Recognition of a LysR family regulator by a nanobody

The target is a LysR family transcriptional regulator from Bacillota, possibly a single domain of it.

Target sequence: MKAGYSLWIKSDDGTKVFGQGPYRLLVLVDKLGSLNKAASEMGMAYSKALNILKNAERELKIELLEREIGGVKGGGSKLTQEAKDLMEKYERFRNDAAEEIERIYEKYFA

Starting nanobody, numbered sequentially along the chain: QVQLQESGGGLVQPGGSLRLSCAASGTNFIFDSLGWYRQAPGKERELVASIGVLGTTYYAESVEGRFTISRDNVKNTLYLQMNSLKPEDTAMYYCRDYNNNSWGQGTQVTVSS

In silico complex, binder last:
């Protein structure tokens, strides 16, 4: 048996800011080069995916995506450095939380 | 259901090399942070190395420079290349998927003359 949980970063008013959903979108944008393709892969509408990322950008006061340089028709998206930094911090947060939660779980249910 | 299966362990002489593999089913590694842990008899399980989705790696000080973690997202497989093995590297080695909080069953590595 093991502990089950989910993590997110919330604003002071309780609004979800960043968590597994926005994280997976950014992974797919990095892989696919397109928010539209990333949204499709996750089974969500483009407008929903855009709103999720725009909310995170607003709350964190950073830009997560930038347009491909050159203005090439068929426009793509790539991650900003701030997005990559956020993703790595979230990974470390999740990994460290996983270690502590497992230790606490074993304390009470081992 | 996520399943992780380690392989590649065995008996090796000091200074030797082994390559551990961890094959996954029921998940897509491209979204997952992954790690290798080890546990020697009578000791706590410890993190050996980890690798994030963007490729950032971490190594325990005791293995840095000797071990290399890598991933093949096409084969959905995590690797640990272990070089210059020492008797103190003897342990059961476990694969972990942080996103699913999943562990493999382990593969034994024994370094002795």

All structures and binding effects are predictions drawn from computed models, not measurements.

Candidate 1. The binder receives two changes, phenylalanine 31 to proline and valine 53 to aspartate. What follows for predicted binding is severe impairment. In the baseline, Phe31 lies against target Arg24, Val27 and Leu28, and Val53 against target Tyr23 and Val27. The variant cannot be placed reliably, but losing a ring and adding charge plausibly spoil this largely nonpolar patch.

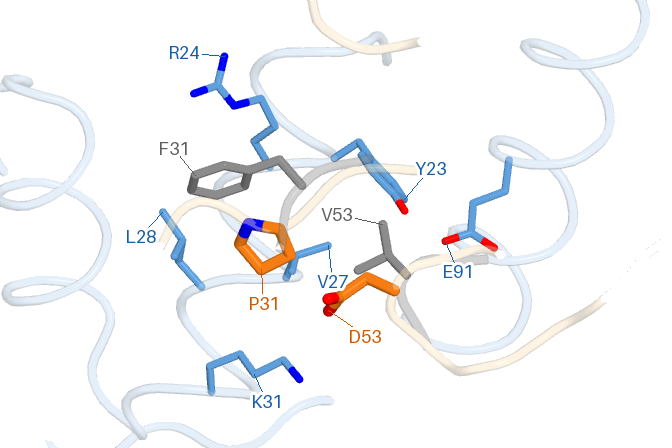
Phenylalanine 31 to proline and valine 53 to aspartate near target Tyr23, Val27 and Leu28, with old side chains gray, new ones orange and target residues blue. In every panel, a dashed line is a polar contact in that particular model; the discussion ignores those that don't recur across predictions.

Candidate 2. Introduced into the baseline, leucine 54 to phenylalanine and asparagine 99 to phenylalanine produce little net change in predicted binding. Phe54 keeps target Lys84 and Met87 and adds Asp30 and Leu79. Phe99 trades a hydrogen bond to target Arg94 for packing against Gln20 and Arg24. Gains and losses may cancel.

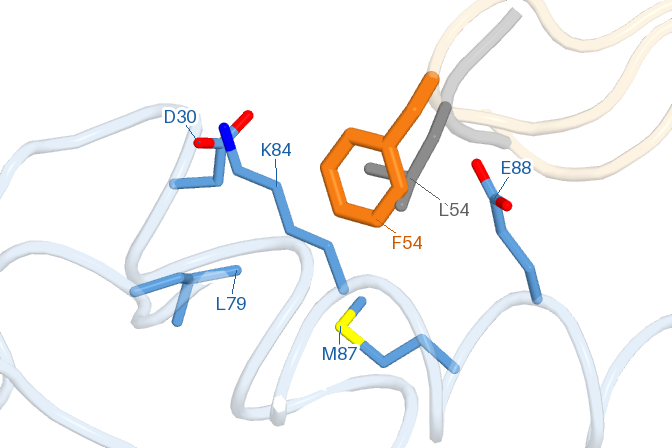
Leucine 54 to phenylalanine near target Asp30, Leu79, Lys84 and Met87.

Candidate 3. Isoleucine 30 to tyrosine and asparagine 100 to lysine are predicted to leave binding essentially unchanged. Tyr30 still rests on target Lys31. Lys100 keeps the hydrogen bond to target Lys2, which uses the binder's backbone and so needs no particular side chain.

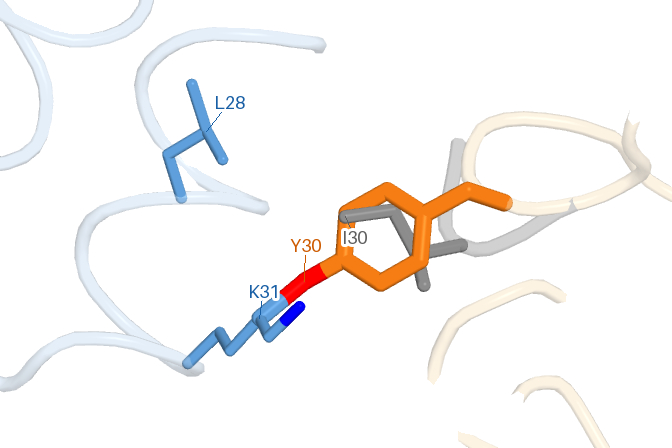
Isoleucine 30 to tyrosine beside target Leu28 and Lys31.

Candidate 4. With valine 53 to isoleucine and arginine 96 to proline, predicted recognition is far poorer than in the baseline. No dependable model results. Proline cannot reproduce Arg96's salt bridge to target Glu99 and may also distort the base of CDR3.

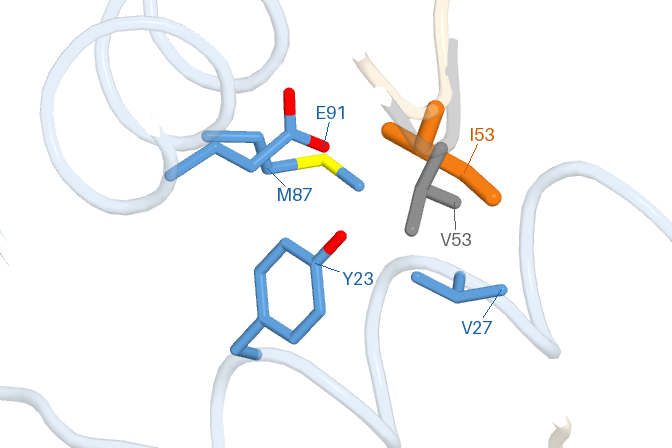
Valine 53 to isoleucine near target Tyr23, Val27, Met87 and Glu91.

Candidate 5. The variant with phenylalanine 31 to glutamate and glycine 52 to lysine is expected to bind far worse. Its placement is uncertain. Glutamate probably suits target Val27 and Leu28 poorly, while lysine may crowd the spot where Gly52 grazes target Glu91.

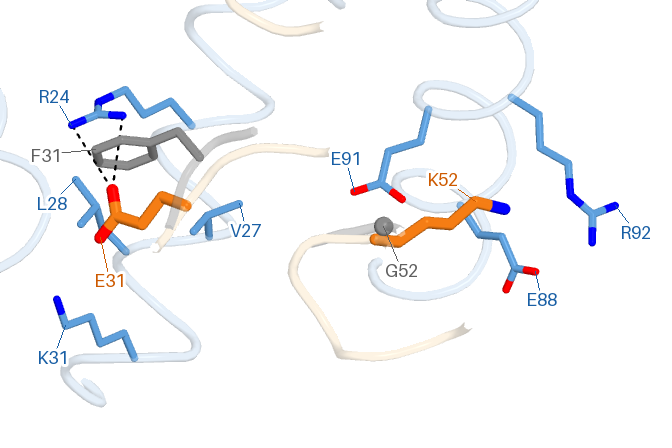
Phenylalanine 31 to glutamate and glycine 52 to lysine near target Val27, Leu28 and Glu91.

Candidate 6. The changes are tyrosine 98 to phenylalanine and asparagine 99 to serine. What follows for predicted binding is little net effect. Phe98 still lies against target Asn95 and Ser99 still hydrogen-bonds to target Arg94, so the tyrosine hydroxyl appears dispensable.

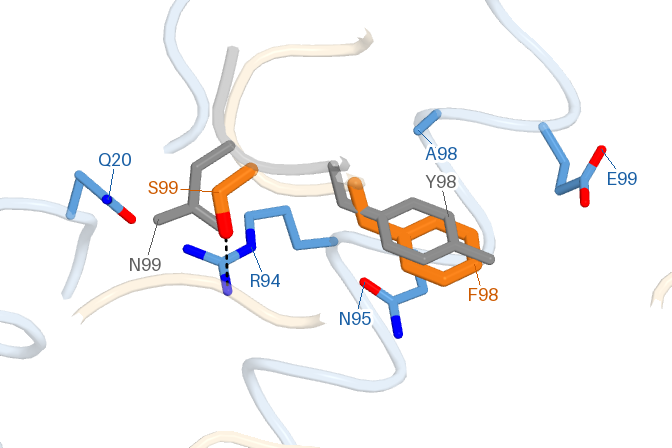
Tyrosine 98 to phenylalanine and asparagine 99 to serine beside target Arg94 and Asn95.

Candidate 7. Introduced into the baseline, phenylalanine 31 to leucine and asparagine 100 to histidine leave predicted binding about level. The smaller Leu31 keeps only target Leu28, and His100 preserves the backbone bond to target Lys2. Binder Arg96 loses its salt bridge, perhaps offset by extra packing from binder Leu54 and Thr56.

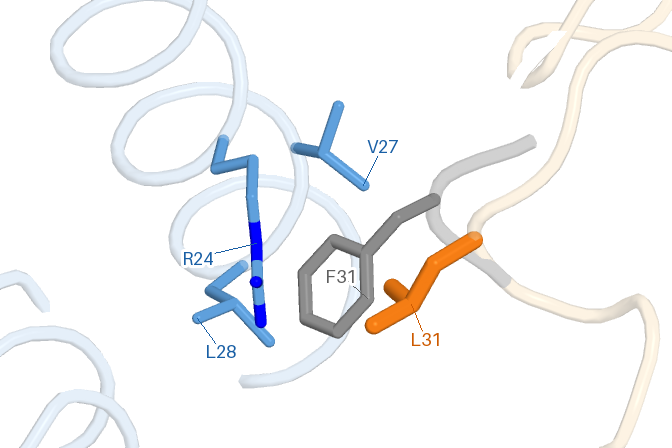
Phenylalanine 31 to leucine near target Arg24, Val27 and Leu28.

Candidate 8. Leucine 54 to threonine and threonine 56 to aspartate are predicted to weaken binding greatly. With no trustworthy model, only the old contacts offer clues. Threonine may fall short of target Lys84 and Met87, while Asp56 would bring negative charge toward target Glu88, formerly a hydrogen-bond partner.

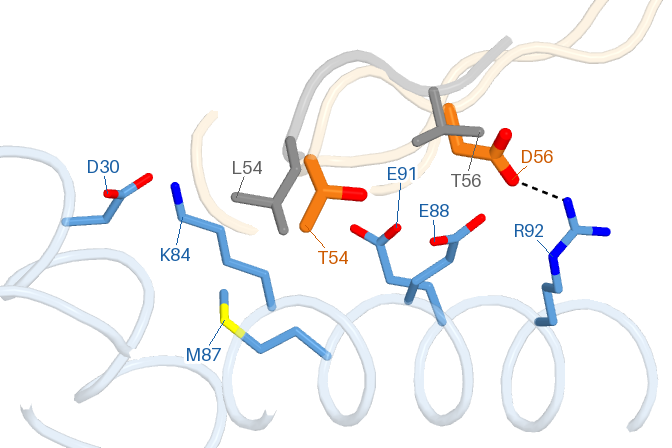
Leucine 54 to threonine and threonine 56 to aspartate near target Lys84, Met87 and Glu88.

Candidate 9. With serine 33 to asparagine and glycine 52 to glutamine, predicted recognition is poorer than in the baseline. The new contacts are uncertain. Ser33 hydrogen-bonds to target Arg94 and Gly52 sits near target Glu91, where larger residues may lack room.

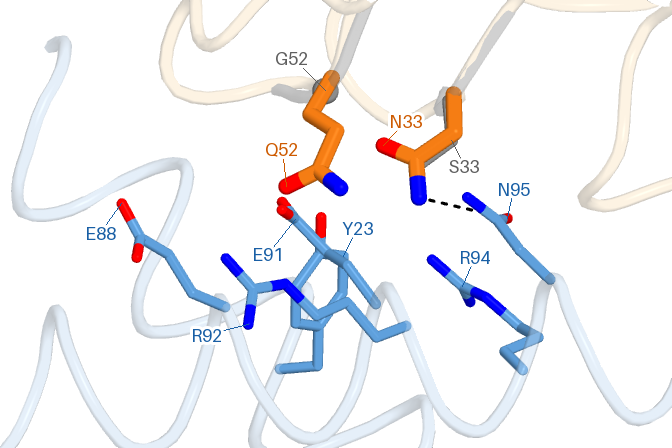
Serine 33 to asparagine and glycine 52 to glutamine near target Glu91 and Arg94.

Candidate 10. The variant with valine 53 to isoleucine and tyrosine 98 to tryptophan is expected to bind worse. Ile53 retains target Val27 and Glu91 but loses Tyr23, while Trp98 merely preserves contact with target Asn95. Isoleucine may fit less well, though neither change is isolated.

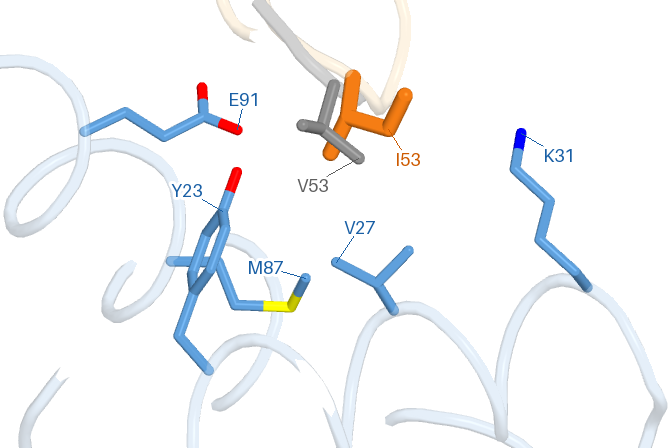
Valine 53 to isoleucine near target Tyr23, Val27, Lys31 and Glu91.

Candidate 11. The changes are serine 33 to tryptophan and asparagine 99 to lysine. What follows for predicted binding is severe impairment. Both original residues hydrogen-bond to target Arg94. No reliable arrangement emerges, but a bulky ring and a positive charge seem poor neighbors for that arginine.

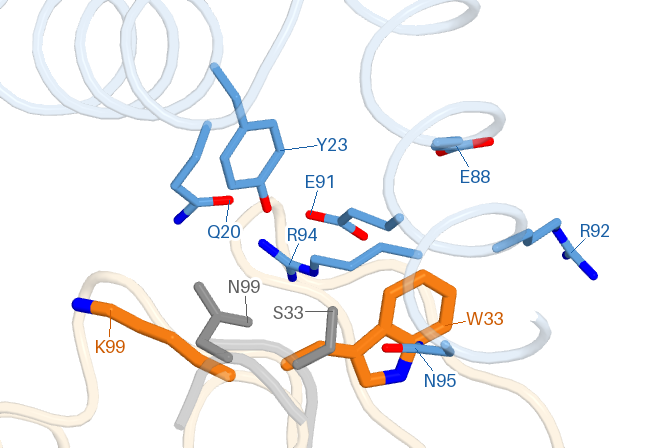
Serine 33 to tryptophan and asparagine 99 to lysine around target Arg94 and Asn95.

Candidate 12. Introduced into the baseline, valine 53 to isoleucine and asparagine 99 to phenylalanine produce a loss in predicted binding. The contacts cannot be assigned confidently. Phe99 is tolerated in candidate 2, whereas all three Ile53 variants lose ground, hinting at limited space beside target Tyr23 and Val27.

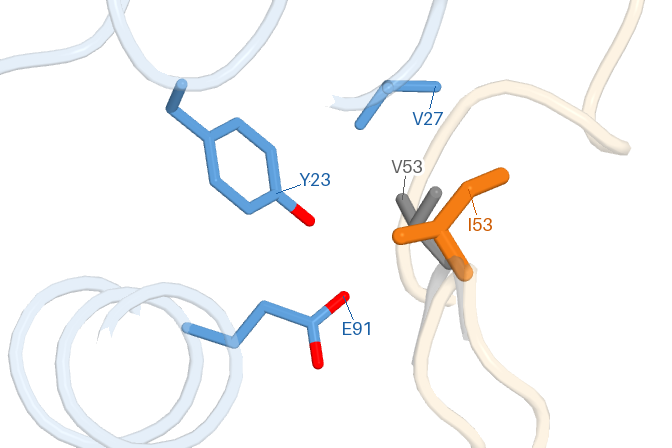
Valine 53 to isoleucine beside target Tyr23, Val27 and Glu91.

Candidate 13. Valine 53 to threonine and asparagine 100 to aspartate are predicted to strengthen binding. Threonine, about valine's size, keeps contact with target Tyr23, and its hydroxyl adds hydrogen bonds to that residue and Glu91. Asp100 supplements its backbone bond to target Lys2 with a salt bridge. Either may contribute, and both enter the baseline.

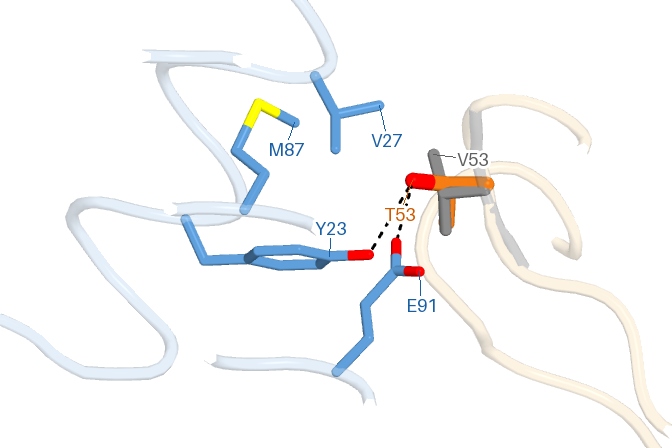
Valine 53 to threonine beside target Tyr23, Val27 and Glu91.

Candidate 14. With tyrosine 58 to arginine and tyrosine 98 to tryptophan, predicted recognition improves over the baseline. Position 58, previously without a steady partner, now lies against target Arg92 despite their like charges. Trp98 keeps target Asn95 and, unlike in candidate 10, also touches and hydrogen-bonds to Glu99. Binder Trp103 gains a hydrogen bond to target Glu102. The wider footprint may explain the gain, and both changes are kept.

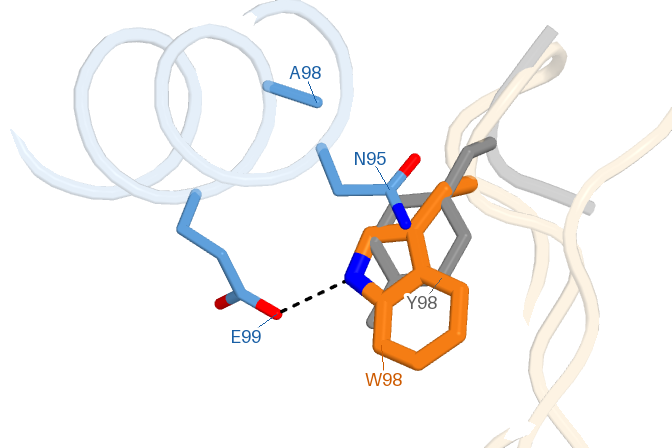
Tyrosine 98 to tryptophan near target Asn95, Ala98 and Glu99.

Candidate 15. On this new baseline, the variant with leucine 54 to phenylalanine and asparagine 99 to phenylalanine is expected to bind about as well. Phe54 adds target Glu88, and Phe99 exchanges target Arg94 for Arg24. Binder Phe31 loses that same Arg24, and binder Arg96 its bridge to target Glu99, again suggesting an even trade.

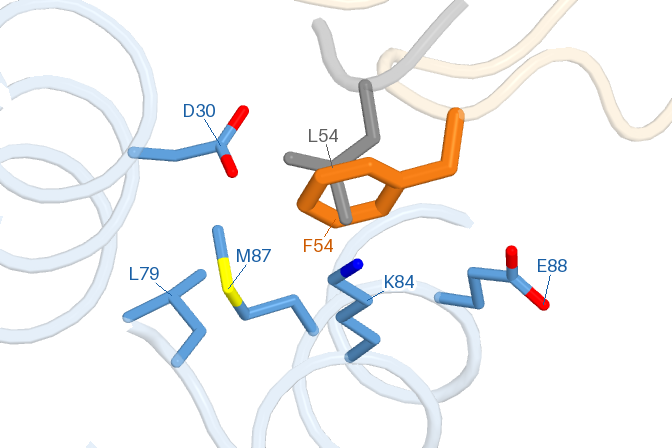
Leucine 54 to phenylalanine near target Asp30, Lys84, Met87 and Glu88.

Candidate 16. The changes are serine 33 to arginine and asparagine 99 to histidine. What follows for predicted binding is severe impairment. Arg33 forms salt bridges with target Glu88 and Glu91, and His99 hydrogen-bonds to target Arg24. However, both abandon target Arg94, and the binder loses its bridges to target Glu102 and Lys2. The new charge pairs apparently cannot repay the disruption.

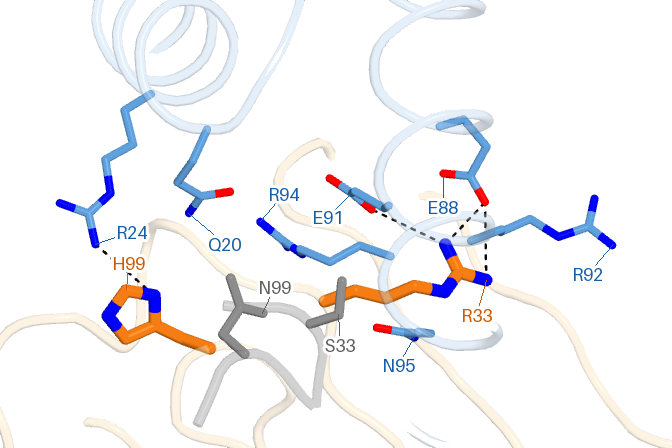
Serine 33 to arginine and asparagine 99 to histidine near target Arg24, Glu88, Glu91 and Arg94.

Candidate 17. Introduced into the baseline, leucine 54 to arginine and asparagine 101 to tyrosine produce a large loss in predicted binding. Arg54 turns contact with target Asp30 into a salt bridge but brings positive charge near Lys84 and nonpolar Met87. That cost may outweigh Tyr101's contacts with target Lys2, Tyr5 and Ala98, though the larger ring, replacing a scarcely engaged asparagine, could also contribute.

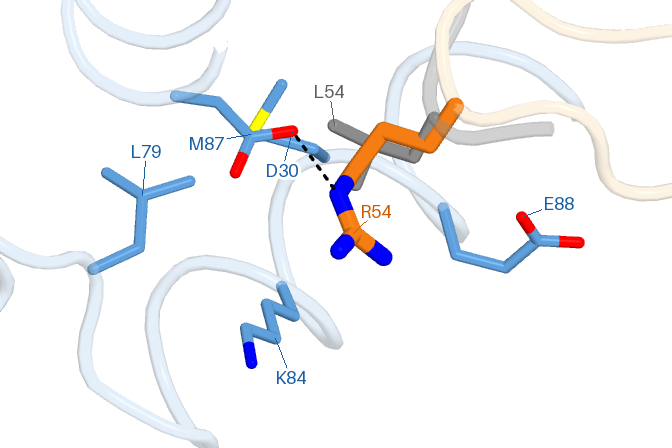
Leucine 54 to arginine near target Asp30, Lys84 and Met87.

Candidate 18. Aspartate 32 to leucine and asparagine 101 to glutamine are predicted to strengthen binding. The longer Gln101 reaches target Tyr5 with a hydrogen bond. Binder Ser33 gains one to target Asn95, while binder Asn99 releases target Arg94. Position 32 has no steady partner before or after, so contacts leave its role unexplained. Both changes join the baseline.

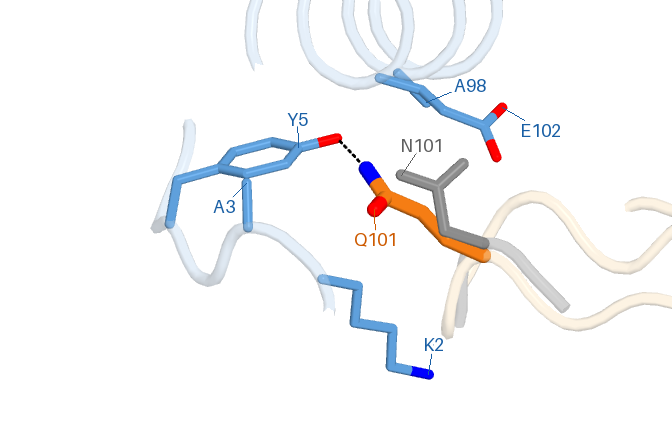
Asparagine 101 to glutamine near target Lys2, Tyr5 and Glu102.

Candidate 19. With isoleucine 30 to glycine and threonine 56 to lysine, predicted recognition is far poorer than in the baseline. Local contacts explain little: position 30 remains marginal and Lys56 still meets target Glu88. Binder Thr53, however, loses target Val27 and Lys31, and binder Arg96 its bridge to target Glu99, suggesting that the loops shift.

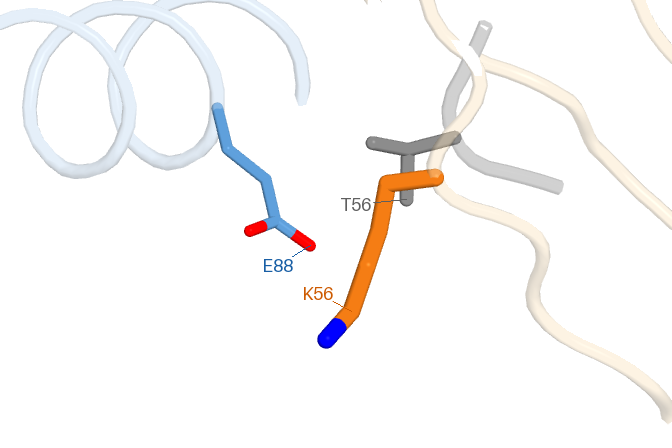
Threonine 56 to lysine beside target Glu88.

The best design is candidate 18: QVQLQESGGGLVQPGGSLRLSCAASGTNFIFLSLGWYRQAPGKERELVASIGTLGTTRYAESVEGRFTISRDNVKNTLYLQMNSLKPEDTAMYYCRDWNDQSWGQGTQVTVSS

It combines aspartate 32 to leucine, valine 53 to threonine, tyrosine 58 to arginine, tyrosine 98 to tryptophan, asparagine 100 to aspartate and asparagine 101 to glutamine. It is predicted to bind far better than the starting nanobody, with moderate confidence in the modelled interface.

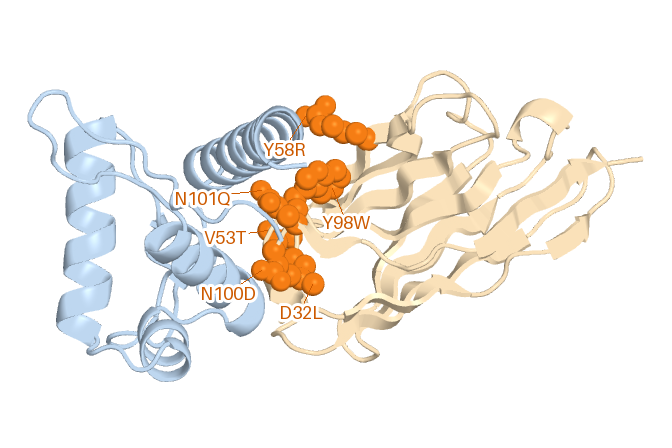
The final complex, with the target pale blue, the binder pale orange and side chains that differ from the start as orange spheres.

For this target, the predictions favor nonpolar side chains at binder positions 31 and 54, facing target Leu28 and Met87, and small residues at binder positions 33, 52 and 53, with Thr53 hydrogen-bonding to target Tyr23 and Glu91. Along the target helix from Arg92 to Glu102, they favor the binder's Arg58 for packing, Arg96 for salt bridges and Trp98 for both packing and a hydrogen bond. Binder Asp100 and Gln101 supply an acid for target Lys2 and a long amide for target Tyr5. Because the changes come in pairs, these individual preferences remain inferences.

The predictions disfavor binders with added bulk at 33 or 52, isoleucine at 53, proline at 31 or 96, or charge at 31, 53, 54 or 56. They tend to reward polar contacts added while the existing fit is largely preserved.